Student: The target is an Actinophytocola protein annotated as sporulation protein YlmC with a PRC-barrel domain, possibly just one domain of it.

Target sequence: MMKTDDEDMCGLAVHDSHGEKIGTVREVWADERTGAPEWIWVDTGFLGMHHSFVPLRSAEVTAGYVAVAIPKQVVDDAPRVHPVGDTMEAVEQDVLRAYYRMEMSR

Starting minibinder, 89 residues: HRRLSRAEEFLRFLDDAKSVLILFIERLEEDPFDEEVLFDLIRFSGSVLAIAAERFPERLPTVIEMVRDVFERVGELREEYLRNGGSPQ

This is the structural model for those sequences.
């Protein structure tokens, strides 16, 4: 997984499936194997003191903000991963994918 | 030399504003009824919103939400202070 230069979403507010504020888009990350954007890295918590990765496929960009089809609590409870520079470890990617696969399924 | 993109400029502006807002919150944690700090916070927040509206209008909702979060925290600090037996001005 790797950081991209896609700026269209950066700085937009992120709202959850109930309209509740989650945070602000910091970066967009792509699957390094395909180059396809897969994640948004969101500053969360008070004044962006925390960070979470949110699946891009759950996100819809509207004028002025990003709406994600995921409750805020699911994003806040997501595994904390700590990318180094522009890369993320494969095991951390697998943990994130598994977490959201479970939470977004029935 | 290197130019910053619009998004990088906005995120830097936002981060700079957060750094100052944190200092106000820290002062209000000590005394959430300090009127001089509250007035200065209001004045600073107004300036941040005005700059955002002029320079980054497409990102204004992000800035509005940040300012609202700060004032919600101030309200929480004031409520907590009163619950702990504090006396407002």
């Amino acid at each position: 997984m790797m950081k991209t230069d896609d700026e269209d979403m950066c700085g937009l507010a992120v709202h959850d499936s109930h309209g509740e504020k989650i945070g602000t888009v910091r970066e967009v990350w792509a699957d390094e194997r395909t180059g396809a954007p897969e994640w948004i890295w969101v500053d969360t918590g008070f004044l962006g003191m925390h960070h979470s990765f949110v699946p891009l496929r759950s996100a819809e960009v509207t004028a002025g903000y990003v709406a994600v089809a995921i409750p805020k609590q699911v994003v806040d409870d997501a595994p904390r991963v700590h990318p180094v520079g522009d890369t993320m470890e494969a095991v951390e990617q697998d943990v994130l994918r598994a977490y959201y696969r479970m939470e977004m399924s029935r | 030399h290197r130019r910053l993109s619009r998004a990088e400029e906005f995120l830097r502006f936002l981060d700079d504003a957060k750094s100052v807002l944190i200092l106000f919150i820290e002062r209000l944690e000590e005394d959430p009824f300090d009127e001089e700090v509250l007035f200065d916070l209001i004045r600073f927040s107004g300036s941040v919103l005005a700059i955002a509206a002029e320079r980054f209008p497409e990102r204004l909702p992000t800035v509005i939400e940040m300012v609202r979060d700060v004032f919600e925290r101030v309200g929480e600090l004031r409520e907590e202070y009163l619950r702990n037996g504090g006396s407002p001005q």

How does the binder sit?

Tutor: Its helices 1 and 3 face the target. From helix 1, Phe10 lies on target Gly11, Leu11 and Asp15 meet target Arg26, and Lys18, Leu21 and Ile25 cover the loop bearing target Phe46 and Leu47. Binder Arg59, in a loop, and Thr62, in helix 3, hydrogen-bond to target backbone between Cys10 and Ala13. Further along, binder Glu65 and Asp69 reach target His15 and Lys21.

All structures and outcomes here are computed, not measured. Each trial is compared with the reference, the best design so far.

Student: Would arginine 68 to aspartate, with arginine 78 to lysine, loosen the binder's hold?

Tutor: No, the predicted hold tightens, and this becomes the reference. Both positions are in helix 3. Residue 68 only grazes target Lys21 before and after, and residue 78 has no lasting target contact. An acid plausibly suits that lysine better than another positive charge, but neither substitution is tested alone.

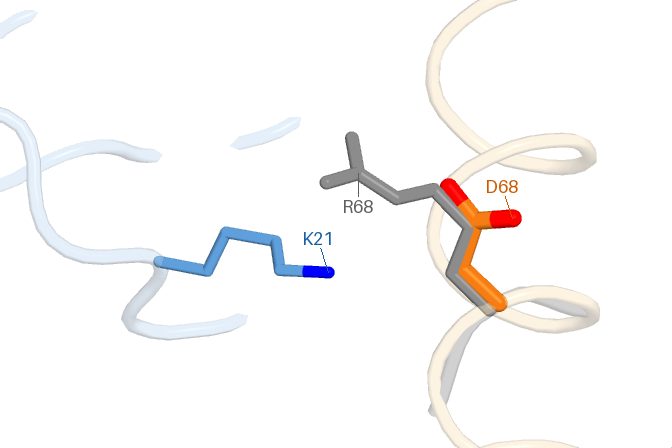
Arginine 68 to aspartate near target Lys21, with the old side chain gray, the new one orange and target residues blue. Dashes in these pictures mark polar contacts in a single prediction; the text goes by what most predictions agree on, which may be fewer bonds.

Student: How would you classify arginine 59 to glutamate?

Tutor: Strongly detrimental to predicted affinity, so the reference stays. Binder Arg59 hydrogen-bonds to the backbone of target Glu7 and Cys10 and rests on Gly11. With glutamate, no reliable binding pose emerges. Glutamate cannot donate hydrogen bonds to backbone carbonyls, and it may also be repelled by this acidic stretch.

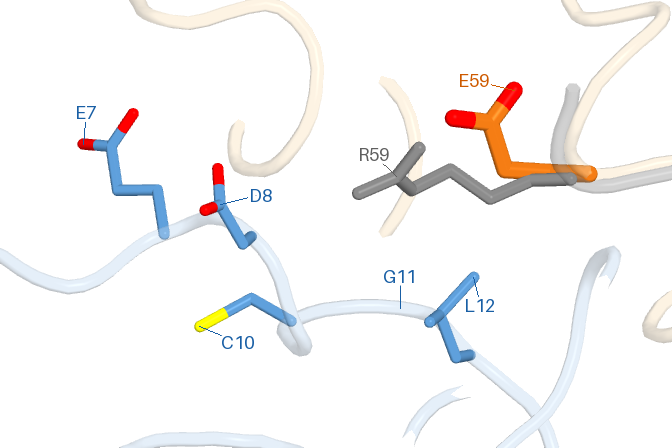
Arginine 59 to glutamate, with target Glu7, Asp8, Cys10, Gly11 and Leu12.

Student: Before I order proline 61 to isoleucine, does it hurt binding?

Tutor: No, it is predicted to help, and it carries forward. Early in helix 3, the proline touches target Tyr65, whereas isoleucine lies against target Gly64. Glycine leaves its backbone exposed, and a branched hydrophobic side chain may cover it more snugly.

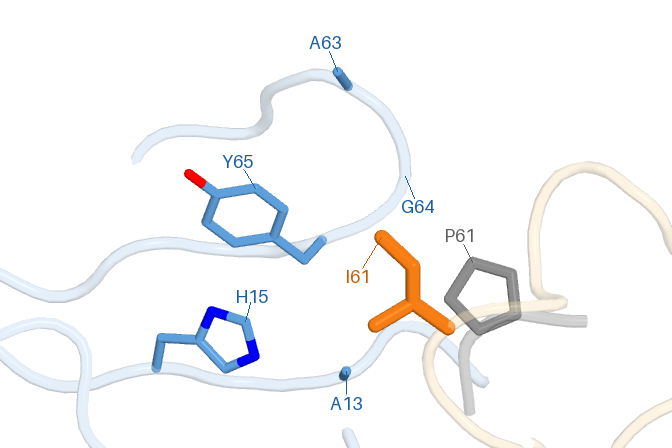
Proline 61 to isoleucine, with target Ala13, His15, Gly64 and Tyr65.

Student: Is phenylalanine 10 to threonine, with leucine 11 to lysine, bad news?

Tutor: Yes, predicted binding suffers badly, and both are dropped. In the reference, these helix 1 residues cover target Gly11, and Leu11 also leans on target Arg26. The variant has no dependable pose. Threonine offers less hydrophobic surface and lysine brings positive charge toward an arginine, so either could be responsible.

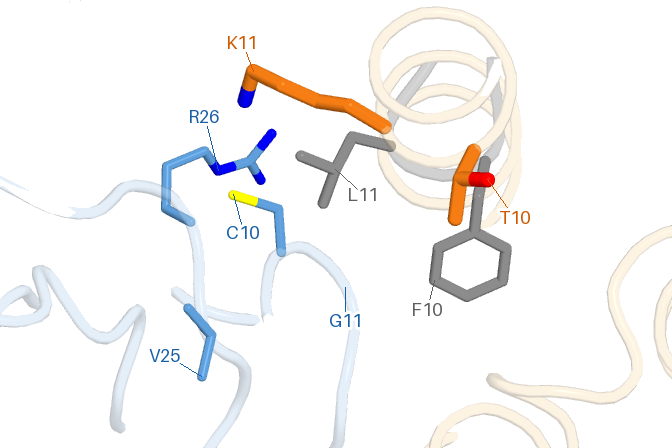
Leucine 11 to lysine and phenylalanine 10 to threonine, laid onto the reference pose by target Gly11 and Arg26.

Student: Would you expect a looser hold from glutamate 58 to proline, isoleucine 61 to valine, aspartate 68 to asparagine and aspartate 69 to isoleucine?

Tutor: Yes, far looser in the prediction, with no trustworthy pose, so the reference stands. There, binder Asp68 and Asp69 both form salt bridges with target Lys21, and this variant removes both charges. That seems a likely cost, though valine also shortens the side chain on target Gly64, and proline constrains the binder's loop.

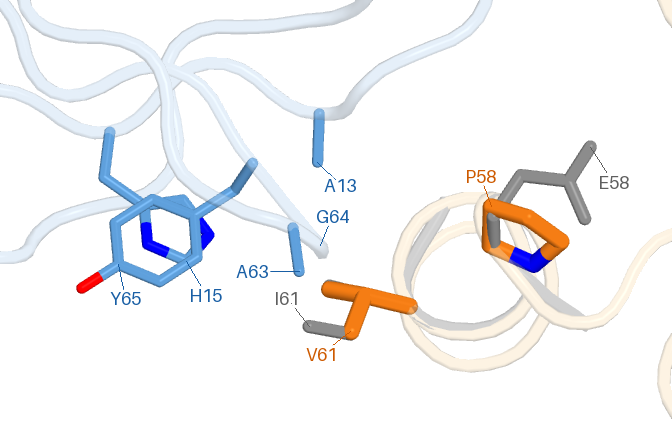
Isoleucine 61 to valine and glutamate 58 to proline, with target Ala13, Gly64 and Tyr65.

Student: Where do glutamate 8 to isoleucine, leucine 11 to glutamate, glutamate 58 to leucine and glutamate 65 to glycine fall as a set?

Tutor: They are very detrimental in the model, which cannot place the binder reliably, and none is kept. Binder Glu8 and Glu58 have little target contact to lose. But Leu11 covers target Gly11 and Arg26, and Glu65 hydrogen-bonds to target His15. Charging the former and stripping the latter's side chain are the likelier causes.

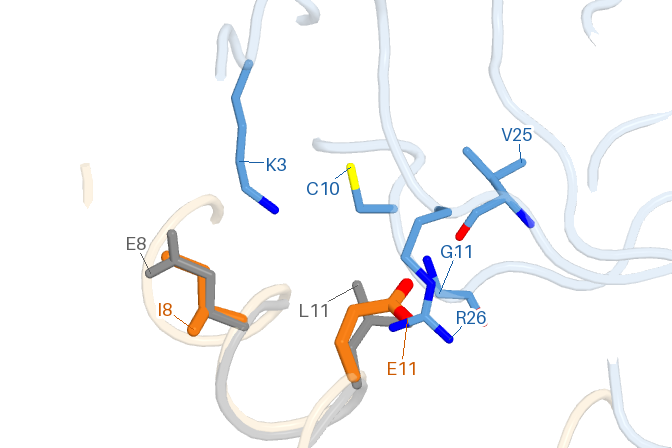
Leucine 11 to glutamate and glutamate 8 to isoleucine, overlaid on the reference pose near target Gly11 and Arg26.

Student: If I order alanine 7 to serine with asparagine 84 to glycine, will binding suffer?

Tutor: No, the predicted effect is essentially neutral, and the reference is unchanged. In helix 1, Ala7 just brushes target Cys10, while serine touches both Cys10 and Glu7 without evident benefit. Binder position 84 makes no steady contact either way.

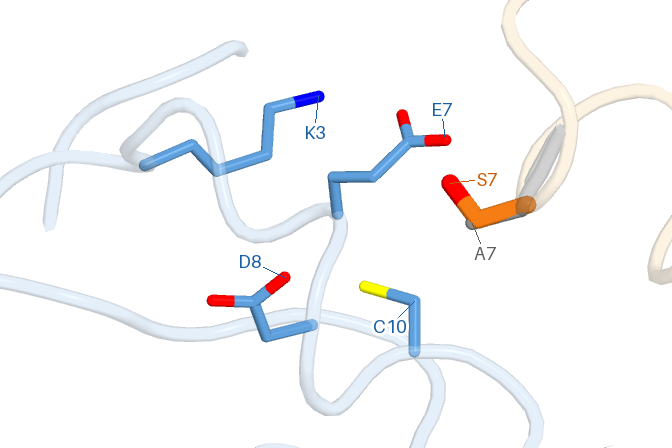
Alanine 7 to serine, with target Glu7, Asp8 and Cys10.

Student: Does arginine 59 to threonine, with glutamate 65 to asparagine, spell trouble?

Tutor: Yes, predicted binding falls sharply, so we discard them. Binder Asn65 keeps the hydrogen bond to target His15. Thr59 touches target Gly11 and Leu12 but loses arginine's bond to the Cys10 backbone. Threonine is probably too short, although the change at 65 may contribute.

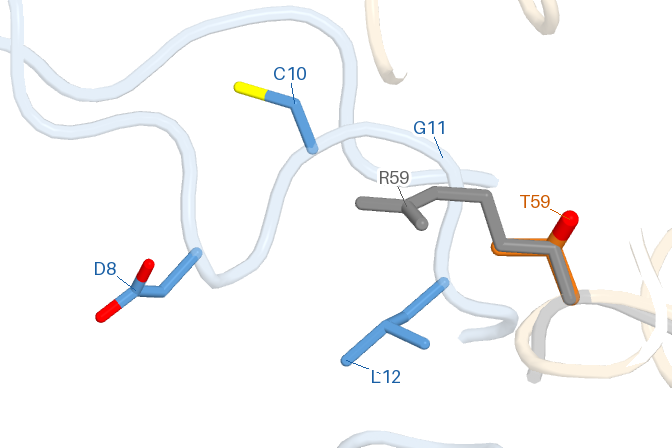
Arginine 59 to threonine, with target Cys10, Gly11 and Leu12.

Student: Would alanine 7 to serine, with leucine 11 to methionine, weaken the grip?

Tutor: No, the modelled grip is about the same, and we keep the reference. Binder Ser7 hydrogen-bonds to the backbone of target Glu7. Met11 gives up target Gly11 but stays against Arg26, suggesting that a flexible hydrophobic chain can stand in for leucine.

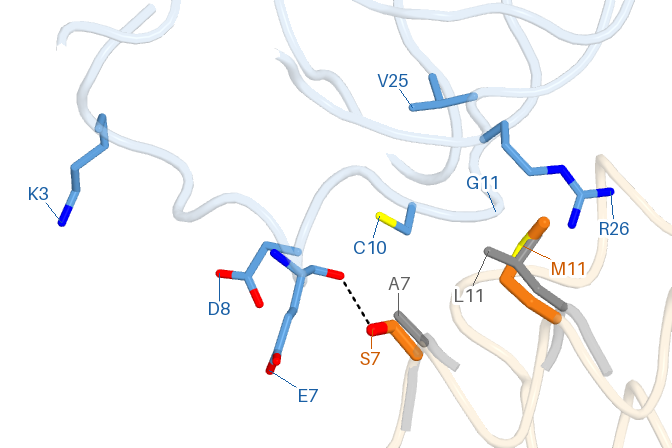
Leucine 11 to methionine and alanine 7 to serine, with target Glu7, Gly11 and Arg26.

Student: Enhancing, neutral or detrimental: serine 5 to asparagine, leucine 11 to glutamate, lysine 18 to phenylalanine and methionine 66 to alanine?

Tutor: Heavily detrimental by prediction, with no convincing pose, so all are left behind. Binder Lys18 and Met66 both rest on target Leu47 in the reference, and alanine would hardly reach it. Position 11 again trades hydrophobic packing for charge. The blame cannot be divided among the four.

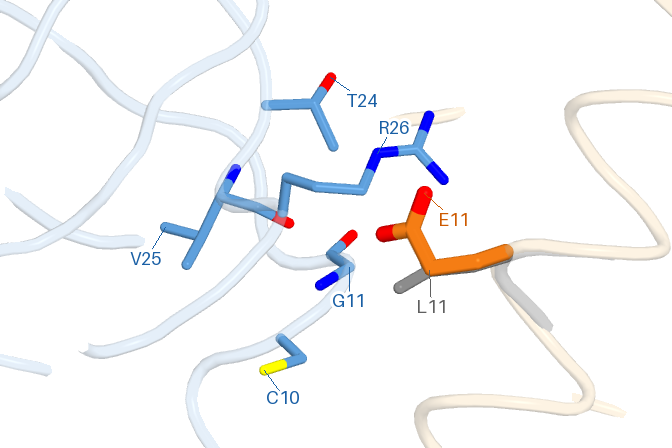
Leucine 11 to glutamate, placed on the reference pose beside target Gly11 and Arg26.

Student: Suppose I order leucine 11 to tryptophan and aspartate 15 to tryptophan. Do they harm binding?

Tutor: Yes, the predicted harm is large, and the reference holds. Binder Trp11 still touches target Arg26 but leaves Gly11. Trp15 finds no stable contact, whereas Asp15 forms a salt bridge with Arg26. The added bulk apparently cannot replace that charge pairing.

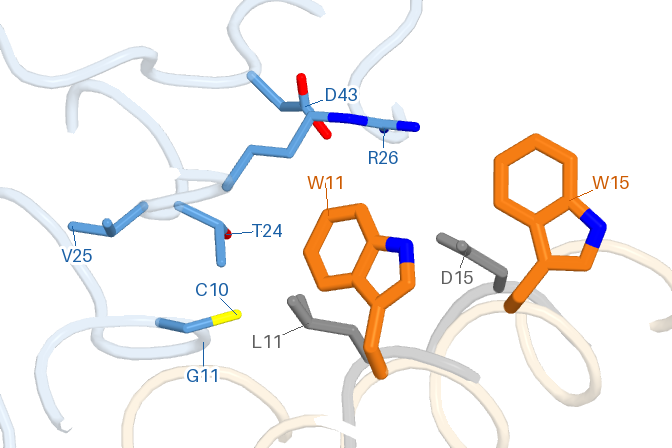
Leucine 11 to tryptophan and aspartate 15 to tryptophan, with target Gly11, Arg26 and Asp43.

Student: Honestly, is serine 5 to lysine, with arginine 59 to serine, bad for binding?

Tutor: Yes, very bad in the prediction, and neither is retained. Binder position 5 has no steady contact in either design. Ser59 loses the bond to target Cys10 and merely skims Gly11 and Leu12. A new salt bridge from binder Arg3 to target Asp8 does not rescue it. Like the other replacements at 59, this points to arginine's reach and hydrogen-bond donors.

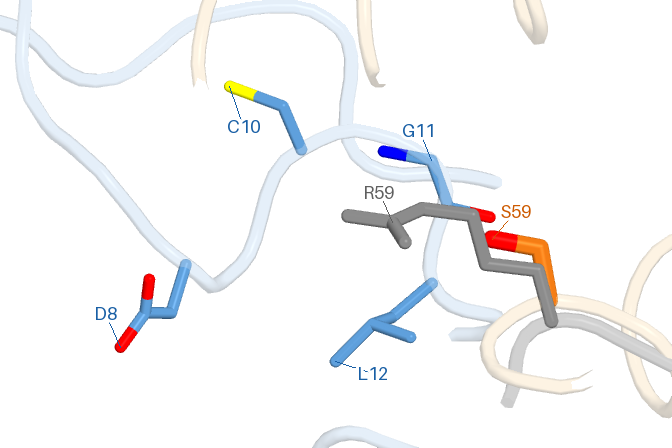
Arginine 59 to serine, with target Asp8, Cys10, Gly11 and Leu12.

Student: Would the hold slacken with lysine 18 to arginine, isoleucine 22 to methionine, isoleucine 25 to methionine and glutamate 65 to aspartate?

Tutor: No, it is predicted to tighten, giving a new reference. Binder Arg18 keeps target Leu47 and adds a salt bridge to Asp43, though it remains near the like-charged Arg26. Met22 packs against target Leu47 and Met49, where isoleucine scarcely reached Leu47. Met25 keeps target Phe46, and Asp65 keeps the His15 hydrogen bond. The longer reach at 18 and 22 plausibly helps, but the gain belongs to the set.

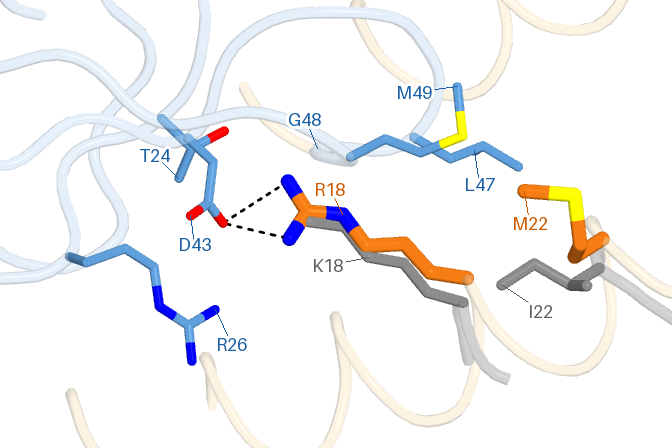
Lysine 18 to arginine and isoleucine 22 to methionine, with target Arg26, Asp43, Leu47 and Met49.

Student: How do you rate arginine 18 to glutamate with isoleucine 61 to leucine?

Tutor: Detrimental to computed affinity, so the reference remains. Binder Glu18 still touches target Leu47, but the Asp43 salt bridge is gone, and escaping repulsion from target Arg26 does not appear to compensate. Meanwhile, Leu61 keeps target Ala13 and Tyr65 but exchanges Gly64 for His15. Either change could matter.

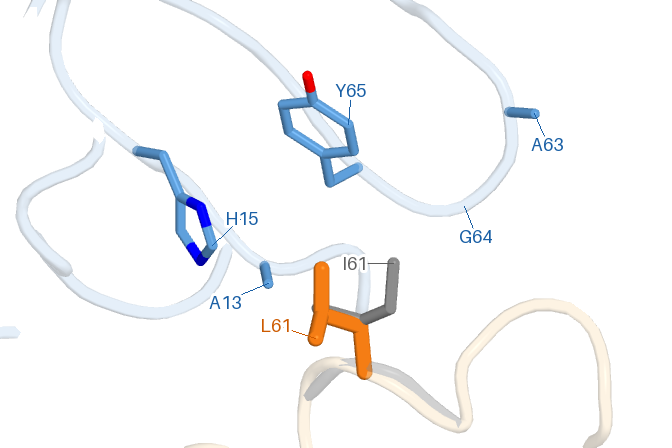
Isoleucine 61 to leucine, with target Ala13, His15, Gly64 and Tyr65.

Student: Before isoleucine 61 to methionine and methionine 66 to phenylalanine go on my order sheet, do they cost any binding?

Tutor: Yes, predicted binding weakens, and they are set aside. Binder Met61 gains target His15 but loses Gly64 and Tyr65. Phe66 stays on target Leu47, yet its neighbors shift: Arg18 swaps its Asp43 salt bridge for a bond to the Leu47 backbone, and Met22 loses target Met49. The ring may be disturbing that packing.

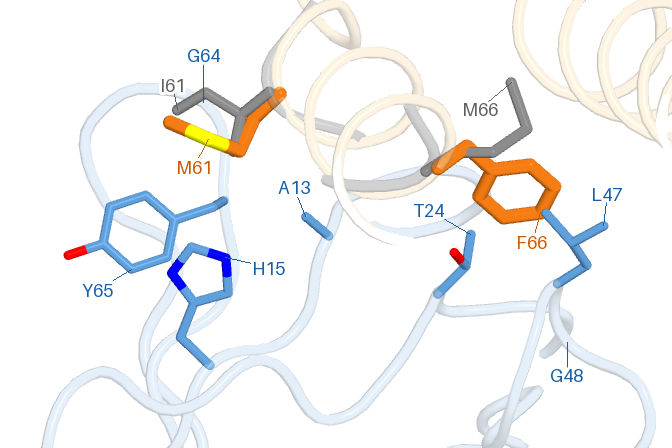
Isoleucine 61 to methionine and methionine 66 to phenylalanine, with target Ala13, His15, Leu47, Gly64 and Tyr65.

Student: Should I worry about alanine 7 to glycine, leucine 11 to phenylalanine, leucine 14 to valine and aspartate 69 to asparagine?

Tutor: Yes, modelled binding drops steeply and no credible pose remains, so we stay with the reference. Asparagine lacks the charge binder Asp69 uses to pair with target Lys21. Phenylalanine may fit poorly by target Gly11 and Arg26, and glycine and valine could destabilize helix 1. These explanations cannot be separated here.

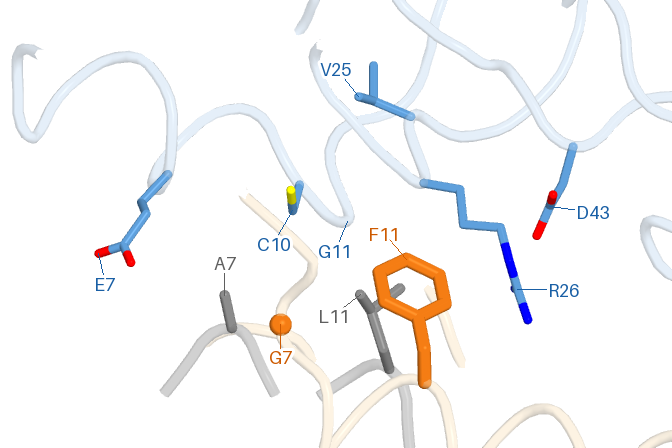
Leucine 11 to phenylalanine and alanine 7 to glycine, with target Glu7, Gly11 and Arg26.

Student: Would glutamate 58 to aspartate loosen the hold?

Tutor: No, the predicted hold hardly changes, and the reference stays. Either acid in this binder loop only brushes target Leu12 and Gly64. Neighboring Arg59 adds contacts with target Leu12 and the Asp8 backbone, without a clear gain.

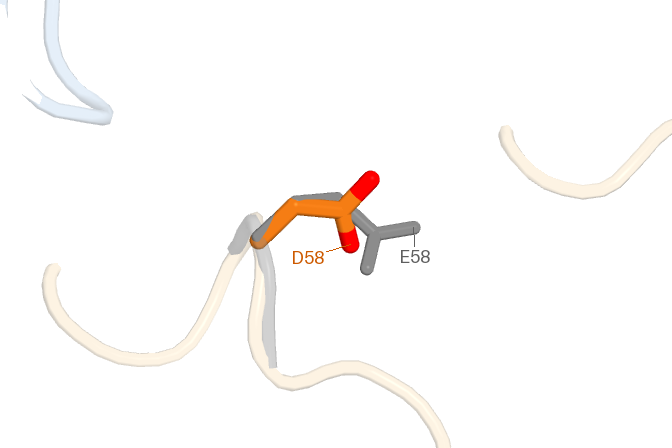
A close-up of glutamate 58 to aspartate, with no target residue near enough to be drawn.

Student: Which class does arginine 73 to lysine fall into?

Tutor: Neutral for predicted affinity, so it is not adopted. Both side chains extend from helix 3 onto target Phe46, suggesting that either long, positively charged chain can lie against that ring.

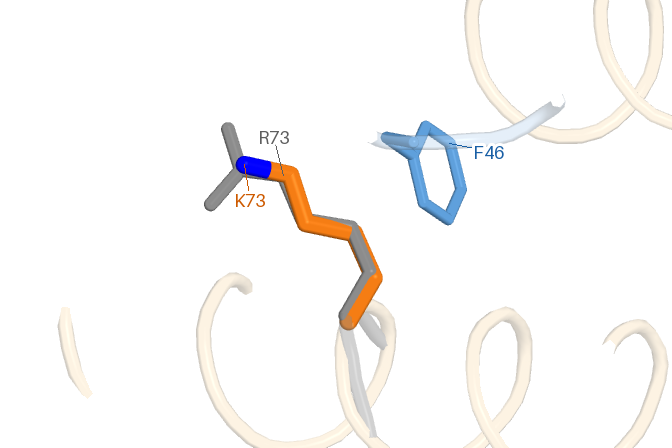
Arginine 73 to lysine beside target Phe46.

Student: Would ordering serine 5 to threonine compromise binding?

Tutor: No, it is computed to be roughly neutral, and serine stays. In the loop before helix 1, either hydroxyl hydrogen-bonds to target Glu7. Threonine adds some packing there, with no apparent advantage.

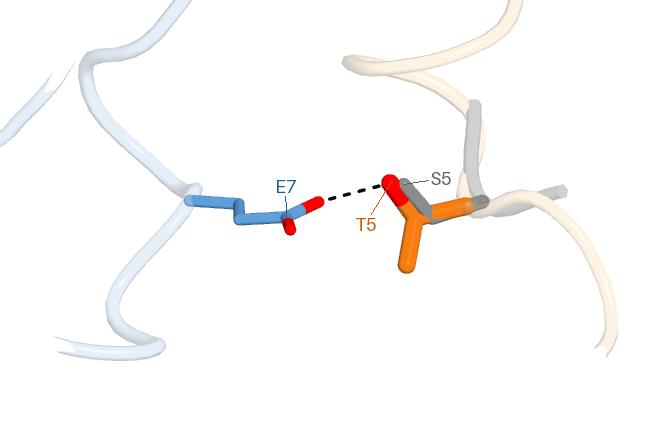
Serine 5 to threonine beside target Glu7.

Student: Which design is best overall?

Tutor: The reference carrying Arg18, Met22, Met25, Ile61, Asp65, Asp68 and Lys78. Its predicted binding is far better than the starting design's, and its interface is modelled with confidence.

Final sequence: HRRLSRAEEFLRFLDDARSVLMLFMERLEEDPFDEEVLFDLIRFSGSVLAIAAERFPERLITVIDMVDDVFERVGELKEEYLRNGGSPQ

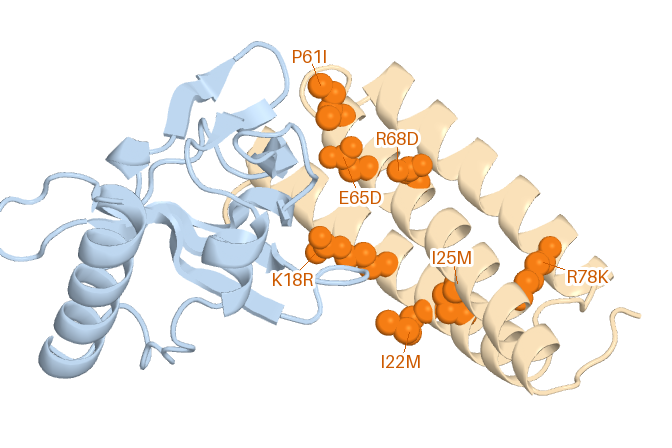
The final complex, with the target pale blue, the binder pale orange and side chains that differ from the start as orange spheres.

Student: So what does this target want from a binder?

Tutor: The predictions favor arginine at binder position 59, bonding to target backbone at Cys10, with Thr62 bonding nearby. They favor isoleucine at 61 against target Ala13, Gly64 and Tyr65. These preferences at 59 and 61 have support from single substitutions, while most others are inferred from combinations and contacts.

Around target Gly11 and Arg26, they favor binder Phe10, leucine or methionine at 11, and Asp15. Target Phe46, Leu47 and Met49 suit hydrophobic cover from binder Leu21, Met22, Met25, Met66 and Val70, with arginine or lysine at 73. Binder Arg18 pairs with target Asp43, the acids at 68 and 69 with Lys21, and Asp65 hydrogen-bonds to His15.

They argue against short or acidic residues at 59 and, less certainly, against charges or aromatic rings at 11, leucine or methionine at 61, and removing the charge partners of target Lys21, Arg26 and Asp43. Conservative swaps at 5, 7, 58 and 73 make little predicted difference.